# Editing a Nanobody Against a BRCT Domain-Containing Protein

The target is a BRCT domain-containing protein from a Euryarchaeota archaeon.

Target sequence: MTHQASVRRARTQRTTRLTGFVVTWDVNSRDRAQSGRVRRFVYGDKTHVDGKLYTYPGFVHREGVRYLGQSVLFVTKGHLEALCGFLRSNGLVPVVTEAWLGRILRL

Starting nanobody, numbered sequentially along its chain: QLQLVESGGGLVQAGGSLRLSCTASGSTDMMGWFRQGPGKEREFVAVITFFDGDTYYVDSVKGRFTISRDNAKNTLYLQMNSLKSEDTAVYYCAAKDFSRPYKFYWGKGTRVTVSS

In silico complex, binder last:
Amino acid sequence: MTHQASVRRARTQRTTRLTGFVVTWDVNSRDRAQSGRVRRFVYGDKTHVDGKLYTYPGFVHREGVRYLGQSVLFVTKGHLEALCGFLRSNGLVPVVTEAWLGRILRL
Amino acid sequence: QLQLVESGGGLVQAGGSLRLSCTASGSTDMMGWFRQGPGKEREFVAVITFFDGDTYYVDSVKGRFTISRDNAKNTLYLQMNSLKSEDTAVYYCAAKDFSRPYKFYWGKGTRVTVSS
């Protein structure tokens, strides 16, 4: 391996790797108010005002937040307190695991 | 039922500043400002979320208006700087409770007039 090849590998990792936390929780689907609040926080909300539609983006649309699955998000450190605080304010118990994400591969 | 009361409107010269307030009678998930100018439809101005203070502005006020809130007082603020005649409107406080998909609450509005 040449020195030039090693430098190129090191320089590309900044666009494909995120260090942070995987946060998981369980909602009670029978509690429609709780599940609704979490859904609107995570995915966003829409409101009609005078016939116009306004869309507020959700937590998943923030830089450093990645949707991994139902009730599973990856967040960078700057977003951890906000997500966990929201979940706790809704009576949920977040489970937090240190993690990082690699590059998304399409097979 | 959630009540929203705006205050702080008035007459101000172009280039001047004004600070609007809105006090909510209870907790909200998101609060914001809309405005309605003479002969116009009500339009979005700014919104802030309770849980992390994230903000969003209409492009025409970006850099000039700042939305903020005091969670202990259930009070929303709009700091309006570098005011222009086009900012003349009735400003409405709005609030959303994410537990209820239908309920969108409105204040009665506070009038802002920007003179040249």

Every structure and every effect on binding described here comes from computation, not from experiment.

## The binding loops and the target's arginines

The first candidate carries the binder edits D54->K/F98->Q, and the predicted consequence is a large loss of binding. In the parent, the best design so far, D54 forms a salt bridge with target R62, while F98 lies against target R37, R40 and F41. The candidate cannot be placed reliably on the target. Charge repulsion and loss of the ring are both plausible causes, and neither edit is kept.

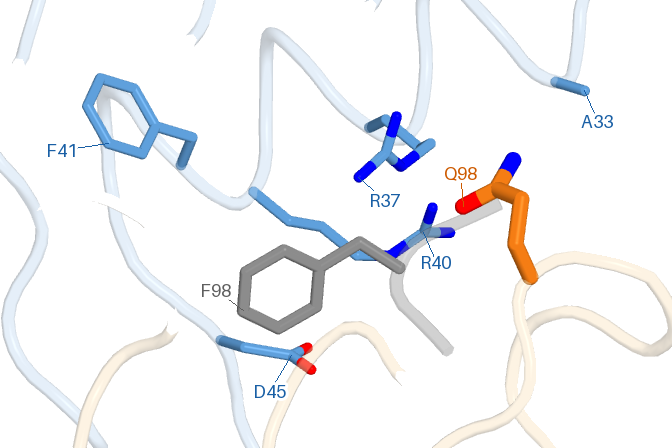
F98->Q is laid onto the parent's pose near target A33, R37, R40, F41 and D45, with the old side chain gray, the new one orange and target residues blue. In every panel, a dashed line is a polar contact in that particular model; the text counts only contacts that most of the models share.

The M30->L candidate's modelled grip is about as tight as the parent's. Leucine rests against target Y56 just as methionine does, suggesting that either hydrophobic side chain can cover this ring. The parent keeps M30.

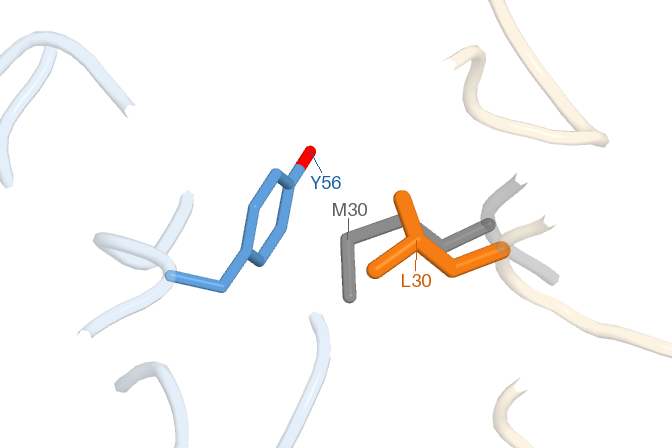
M30->L is shown beside target Y56.

If the binder is edited by D29->S, it is expected to bind far less strongly. D29 forms a salt bridge with target R37, which neutral serine cannot do, and no dependable binding geometry emerges. The charge pair appears to anchor this loop, and D29 stays.

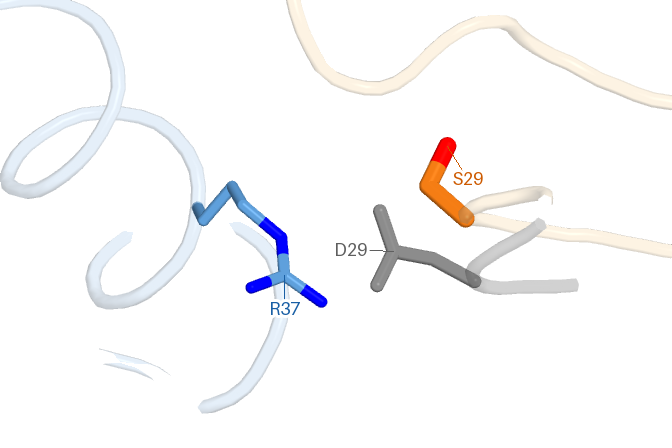
D29->S is shown with target R37.

Benchmarked against the parent, F51->V/P101->G ranks far lower for predicted binding and is set aside. The parent's F51 meets target F86 and its P101 meets target R40, whereas the candidate's placement is uncertain. Valine offers less hydrophobic surface and glycine frees the backbone, but this pairing cannot separate their effects.

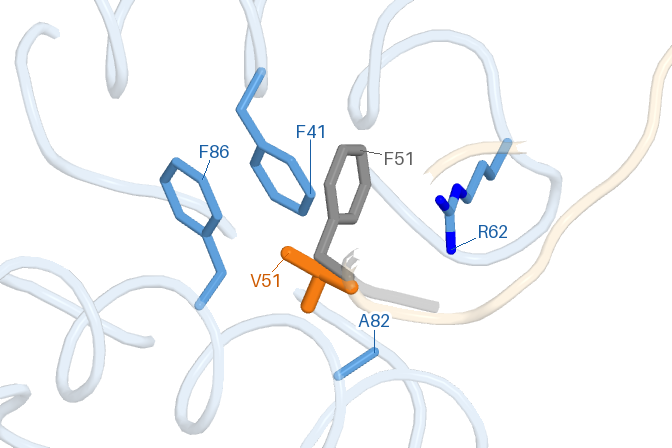
F51->V is shown among target F41, R62, A82 and F86.

For D54->W, the interface is predicted to bind far better, and this candidate becomes the parent. Tryptophan gives up the salt bridge but lies against both target R62 and P57. A broad aromatic face suits arginine's flat, charged group and proline's ring, which may explain the gain. Elsewhere, binder E41 gains a salt bridge with target K52, and F98 reaches target Y56.

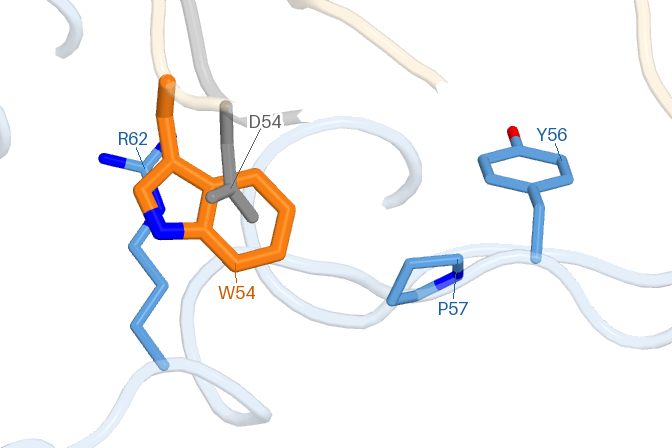
D54->W is shown with target Y56, P57 and R62.

## The third loop and the patch around target R62

The next edit is Y102->S, and its computed consequence is a gain in binding. Tyrosine makes backbone hydrogen bonds with target D45 and T47 and leans on target K46, while serine only grazes target T47. These losses do not explain the gain, though the loop may settle better: F98 adds a hydrogen bond between its backbone and that of target R37. S102 is carried forward.

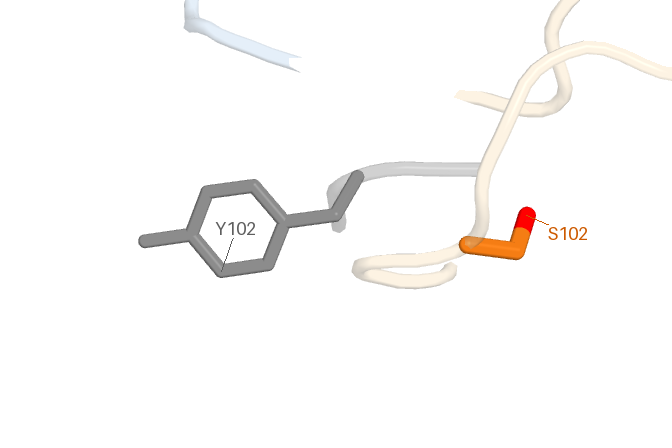
Y102->S is shown with the old binder laid onto the new pose.

The W54->E candidate's predicted grip is looser than the parent's. Glutamate still touches target R62, but it forms no salt bridge and loses target P57. An opposite charge seems a poor substitute for a ring here, so W54 stays.

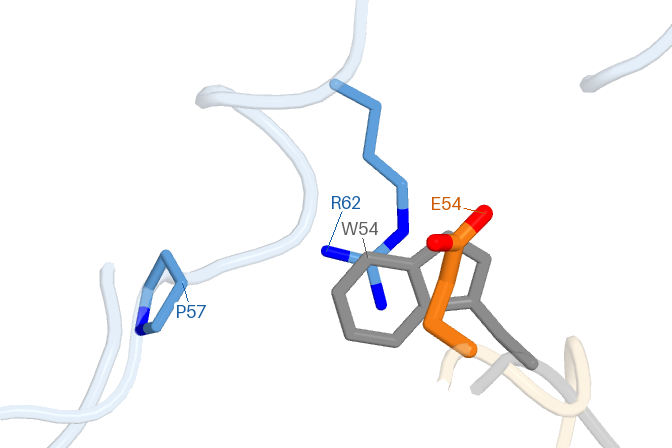
W54->E is shown beside target P57 and R62.

With P101->G alone, the binder is expected to bind about as strongly, and the parent is unchanged. Proline rests on target R40, whereas glycine only brushes target R40 and D45. That packing appears dispensable, which points to F51->V as the likelier cause of the earlier paired loss, although the parent has since changed.

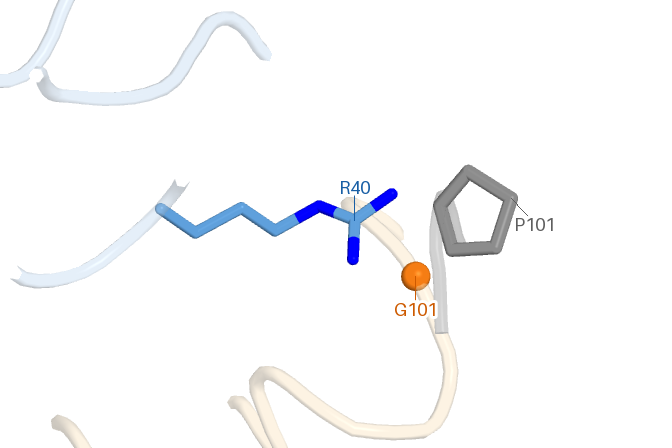
P101->G is shown next to target R40.

Compared with the parent, F98->H/S99->D ranks far lower for computed binding and is dropped. F98 contacts target R37, R40, F41 and Y56, while histidine scarcely reaches R37. S99 touches target A33, while aspartate finds no lasting partner. The binder also shifts and loses the salt bridge from D29 to target R37, so the disturbance extends beyond the edited loop.

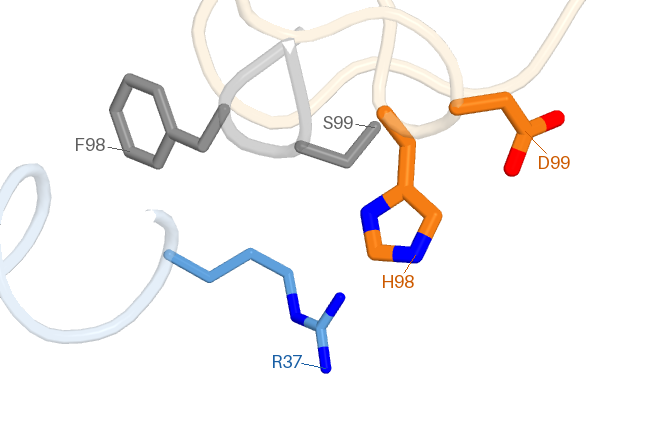
F98->H/S99->D is shown near target R37, with the old binder laid onto the new pose.

## Contacts along the target's helices and neighboring loop

For M30->F/D52->M, the modelled interface binds far worse, with no trustworthy arrangement of the complex. In the parent, M30 touches target Y56, and D52 pairs with target R62 while contacting target A82. Crowding by the new ring or removal of the salt bridge could be responsible. Neither edit is kept.

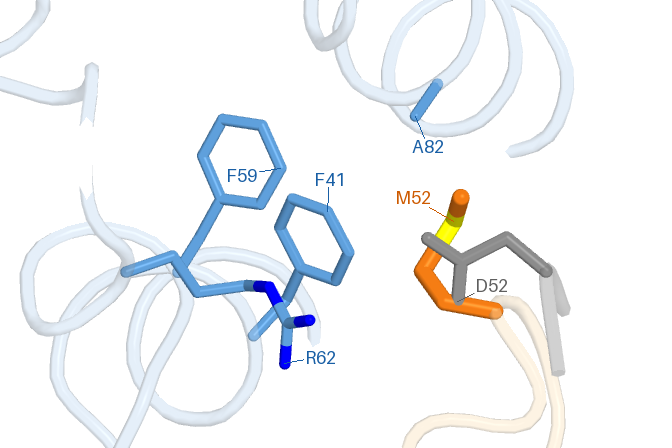
D52->M is shown among target F41, F59, R62 and A82.

F98->Q now comes alone, and the predicted result is a large loss of binding. Glutamine keeps only a faint contact with target R40, in place of phenylalanine's extensive packing and backbone hydrogen bonds. The salt bridge from D29 to target R37 also disappears. F98 stays, its ring apparently seating the loop among the target's arginines and aromatic residues.

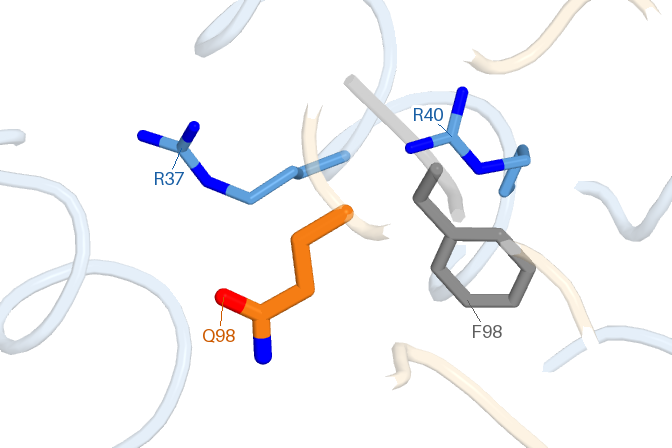
F98->Q is shown near target R37 and R40, with the old binder laid onto the new pose.

The D29->Q candidate's computed grip is far looser than the parent's. The salt bridge with target R37 is gone, glutamine makes no stable contact, and the binder shifts. As with serine, polarity without negative charge seems insufficient, and D29 is retained.

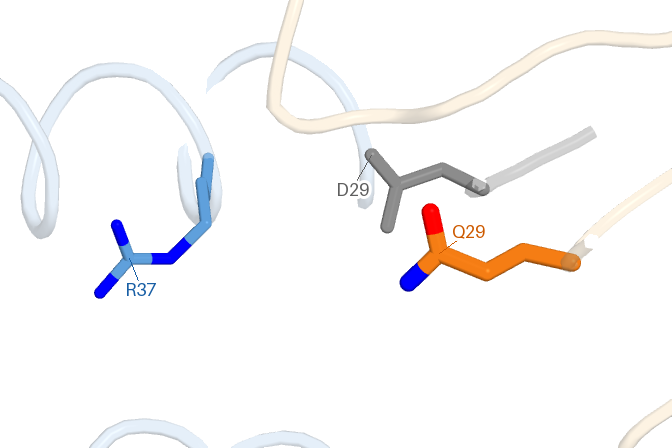
D29->Q is shown with target R37.

If the binder receives D29->W/F51->I, it is predicted to bind far less strongly. The edits remove both the acid that pairs with target R37 and the ring that covers target G85 and F86. The candidate has no reliable placement and is discarded. The other D29 edits suggest that losing the acid could suffice, so the cost of isoleucine remains unknown.

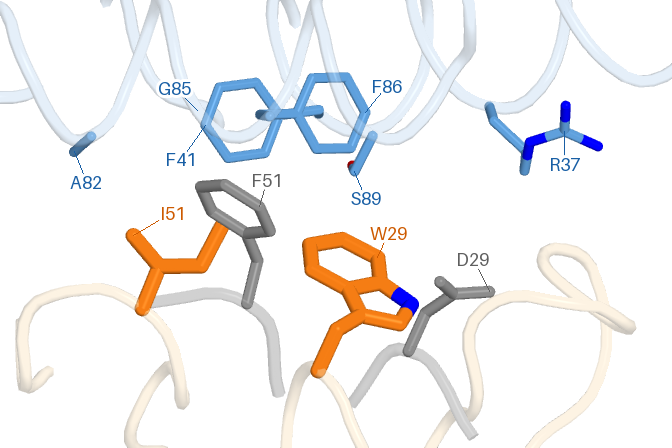
D29->W/F51->I is shown with target R37, F41, A82, G85, F86 and S89.

Set against the parent, W54->Q ranks lower for predicted binding. Glutamine holds neither of tryptophan's contacts, target P57 and R62, and binder D52 slips away from target A82. As with glutamate, a flexible polar chain seems unable to replace the flat ring, and W54 remains.

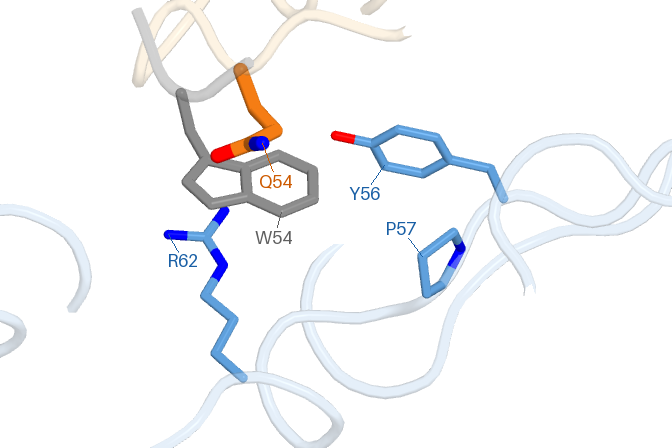
W54->Q is shown with target Y56, P57 and R62.

For F98->D/P101->I, the interface is computed to bind far worse, and the parent stands. Aspartate only skims target R37 and R40, where F98 packs closely, and isoleucine loses proline's contact with R40. Binder D29 switches its salt bridge from target R37 to R40. The single edits at these positions make loss of the ring the likelier cause, though isoleucine may contribute.

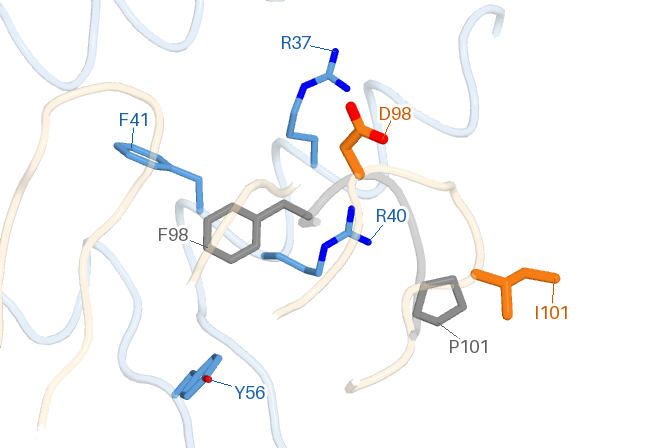
F98->D/P101->I is shown among target R37, R40, F41 and Y56.

## The second loop and target F41, P57 and R62

The edits T49->I/F50->V bring a predicted gain in binding, and both enter the parent. Threonine hardly touches target R62, whereas isoleucine settles against target F41. Neither residue at binder position 50 makes a steady target contact. The new hydrophobic packing is a reasonable explanation, but neither edit is tested alone.

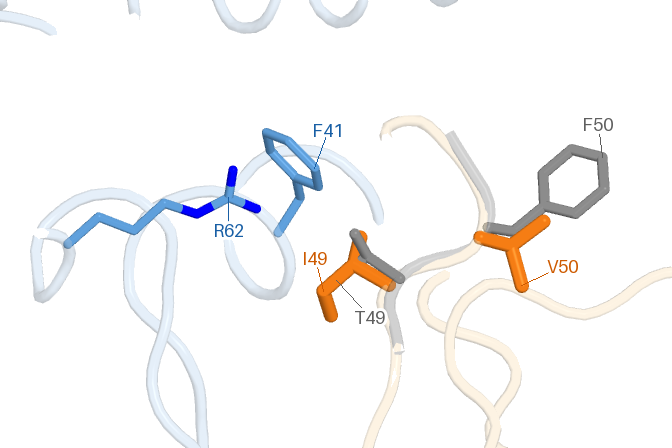
T49->I/F50->V is shown with target F41 and R62.

The W54->Y candidate's modelled grip is about the same as the parent's, so tryptophan stays. Tyrosine loses target P57 but still lies against target R62, suggesting that a smaller aromatic ring can serve.

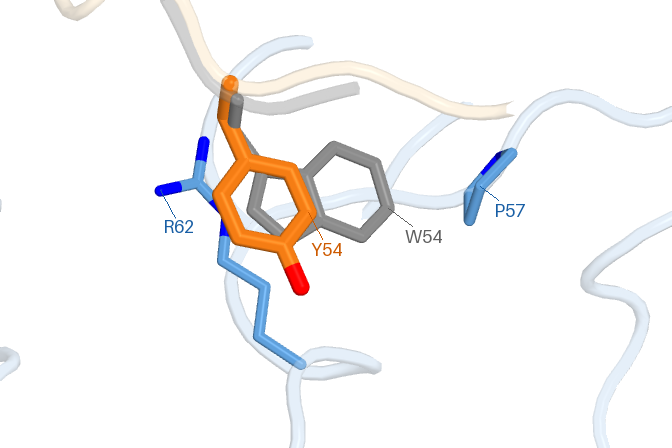
W54->Y is shown beside target P57 and R62.

Edited by W54->F, the binder is expected to bind about as strongly, and the parent again stands. Phenylalanine also keeps target R62 without P57, while binder R100 gains a backbone hydrogen bond to target R40. What the favored residues at position 54 share is an aromatic face against the arginine.

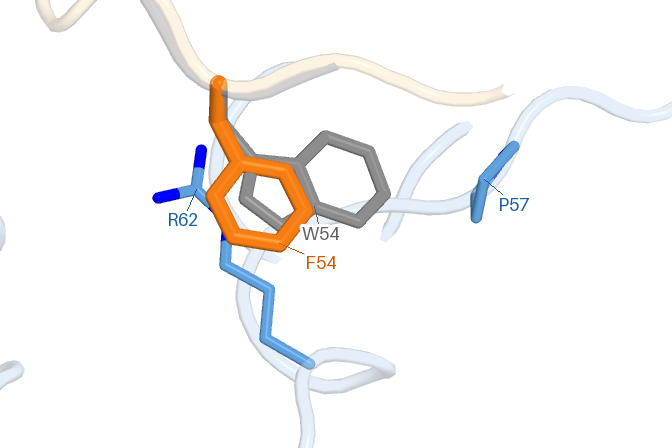
W54->F is shown beside target P57 and R62.

## The whole interface

The best design overall carries T49->I/F50->V/D54->W/Y102->S. It ranks far above the start for predicted binding, and its interface is modelled with confidence.

Final sequence: QLQLVESGGGLVQAGGSLRLSCTASGSTDMMGWFRQGPGKEREFVAVIIVFDGWTYYVDSVKGRFTISRDNAKNTLYLQMNSLKSEDTAVYYCAAKDFSRPSKFYWGKGTRVTVSS

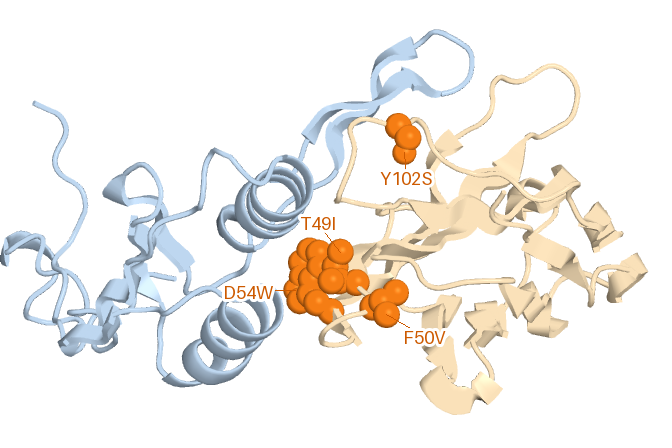
The final complex is shown with the target pale blue, the binder pale orange and the side chains that differ from the start as orange spheres.

Against this target, the predictions favor a binder that meets arginines with both acids and aromatic rings, each in its own place. The clearest preferences are aspartate at 29, paired with target R37; phenylalanine at 98, against target R37, R40, F41 and Y56; and tryptophan, tyrosine or phenylalanine at 54, against target R62. Serine is favored over tyrosine at 102.

Paired edits give weaker support for F51 against target F86, D52 paired with target R62, and I49 against target F41 together with V50. Leucine at 30 and glycine at 101 are tolerated. Binder framework residues F34, E41, R42, F44 and W106 cover the target's stretch from V49 to Y54, but their preferences are untested.

The edits to avoid, by these predictions, are those that remove the negative charge at 29 or replace the rings at 54 and 98 with polar side chains, even acidic ones that seem to complement a nearby arginine.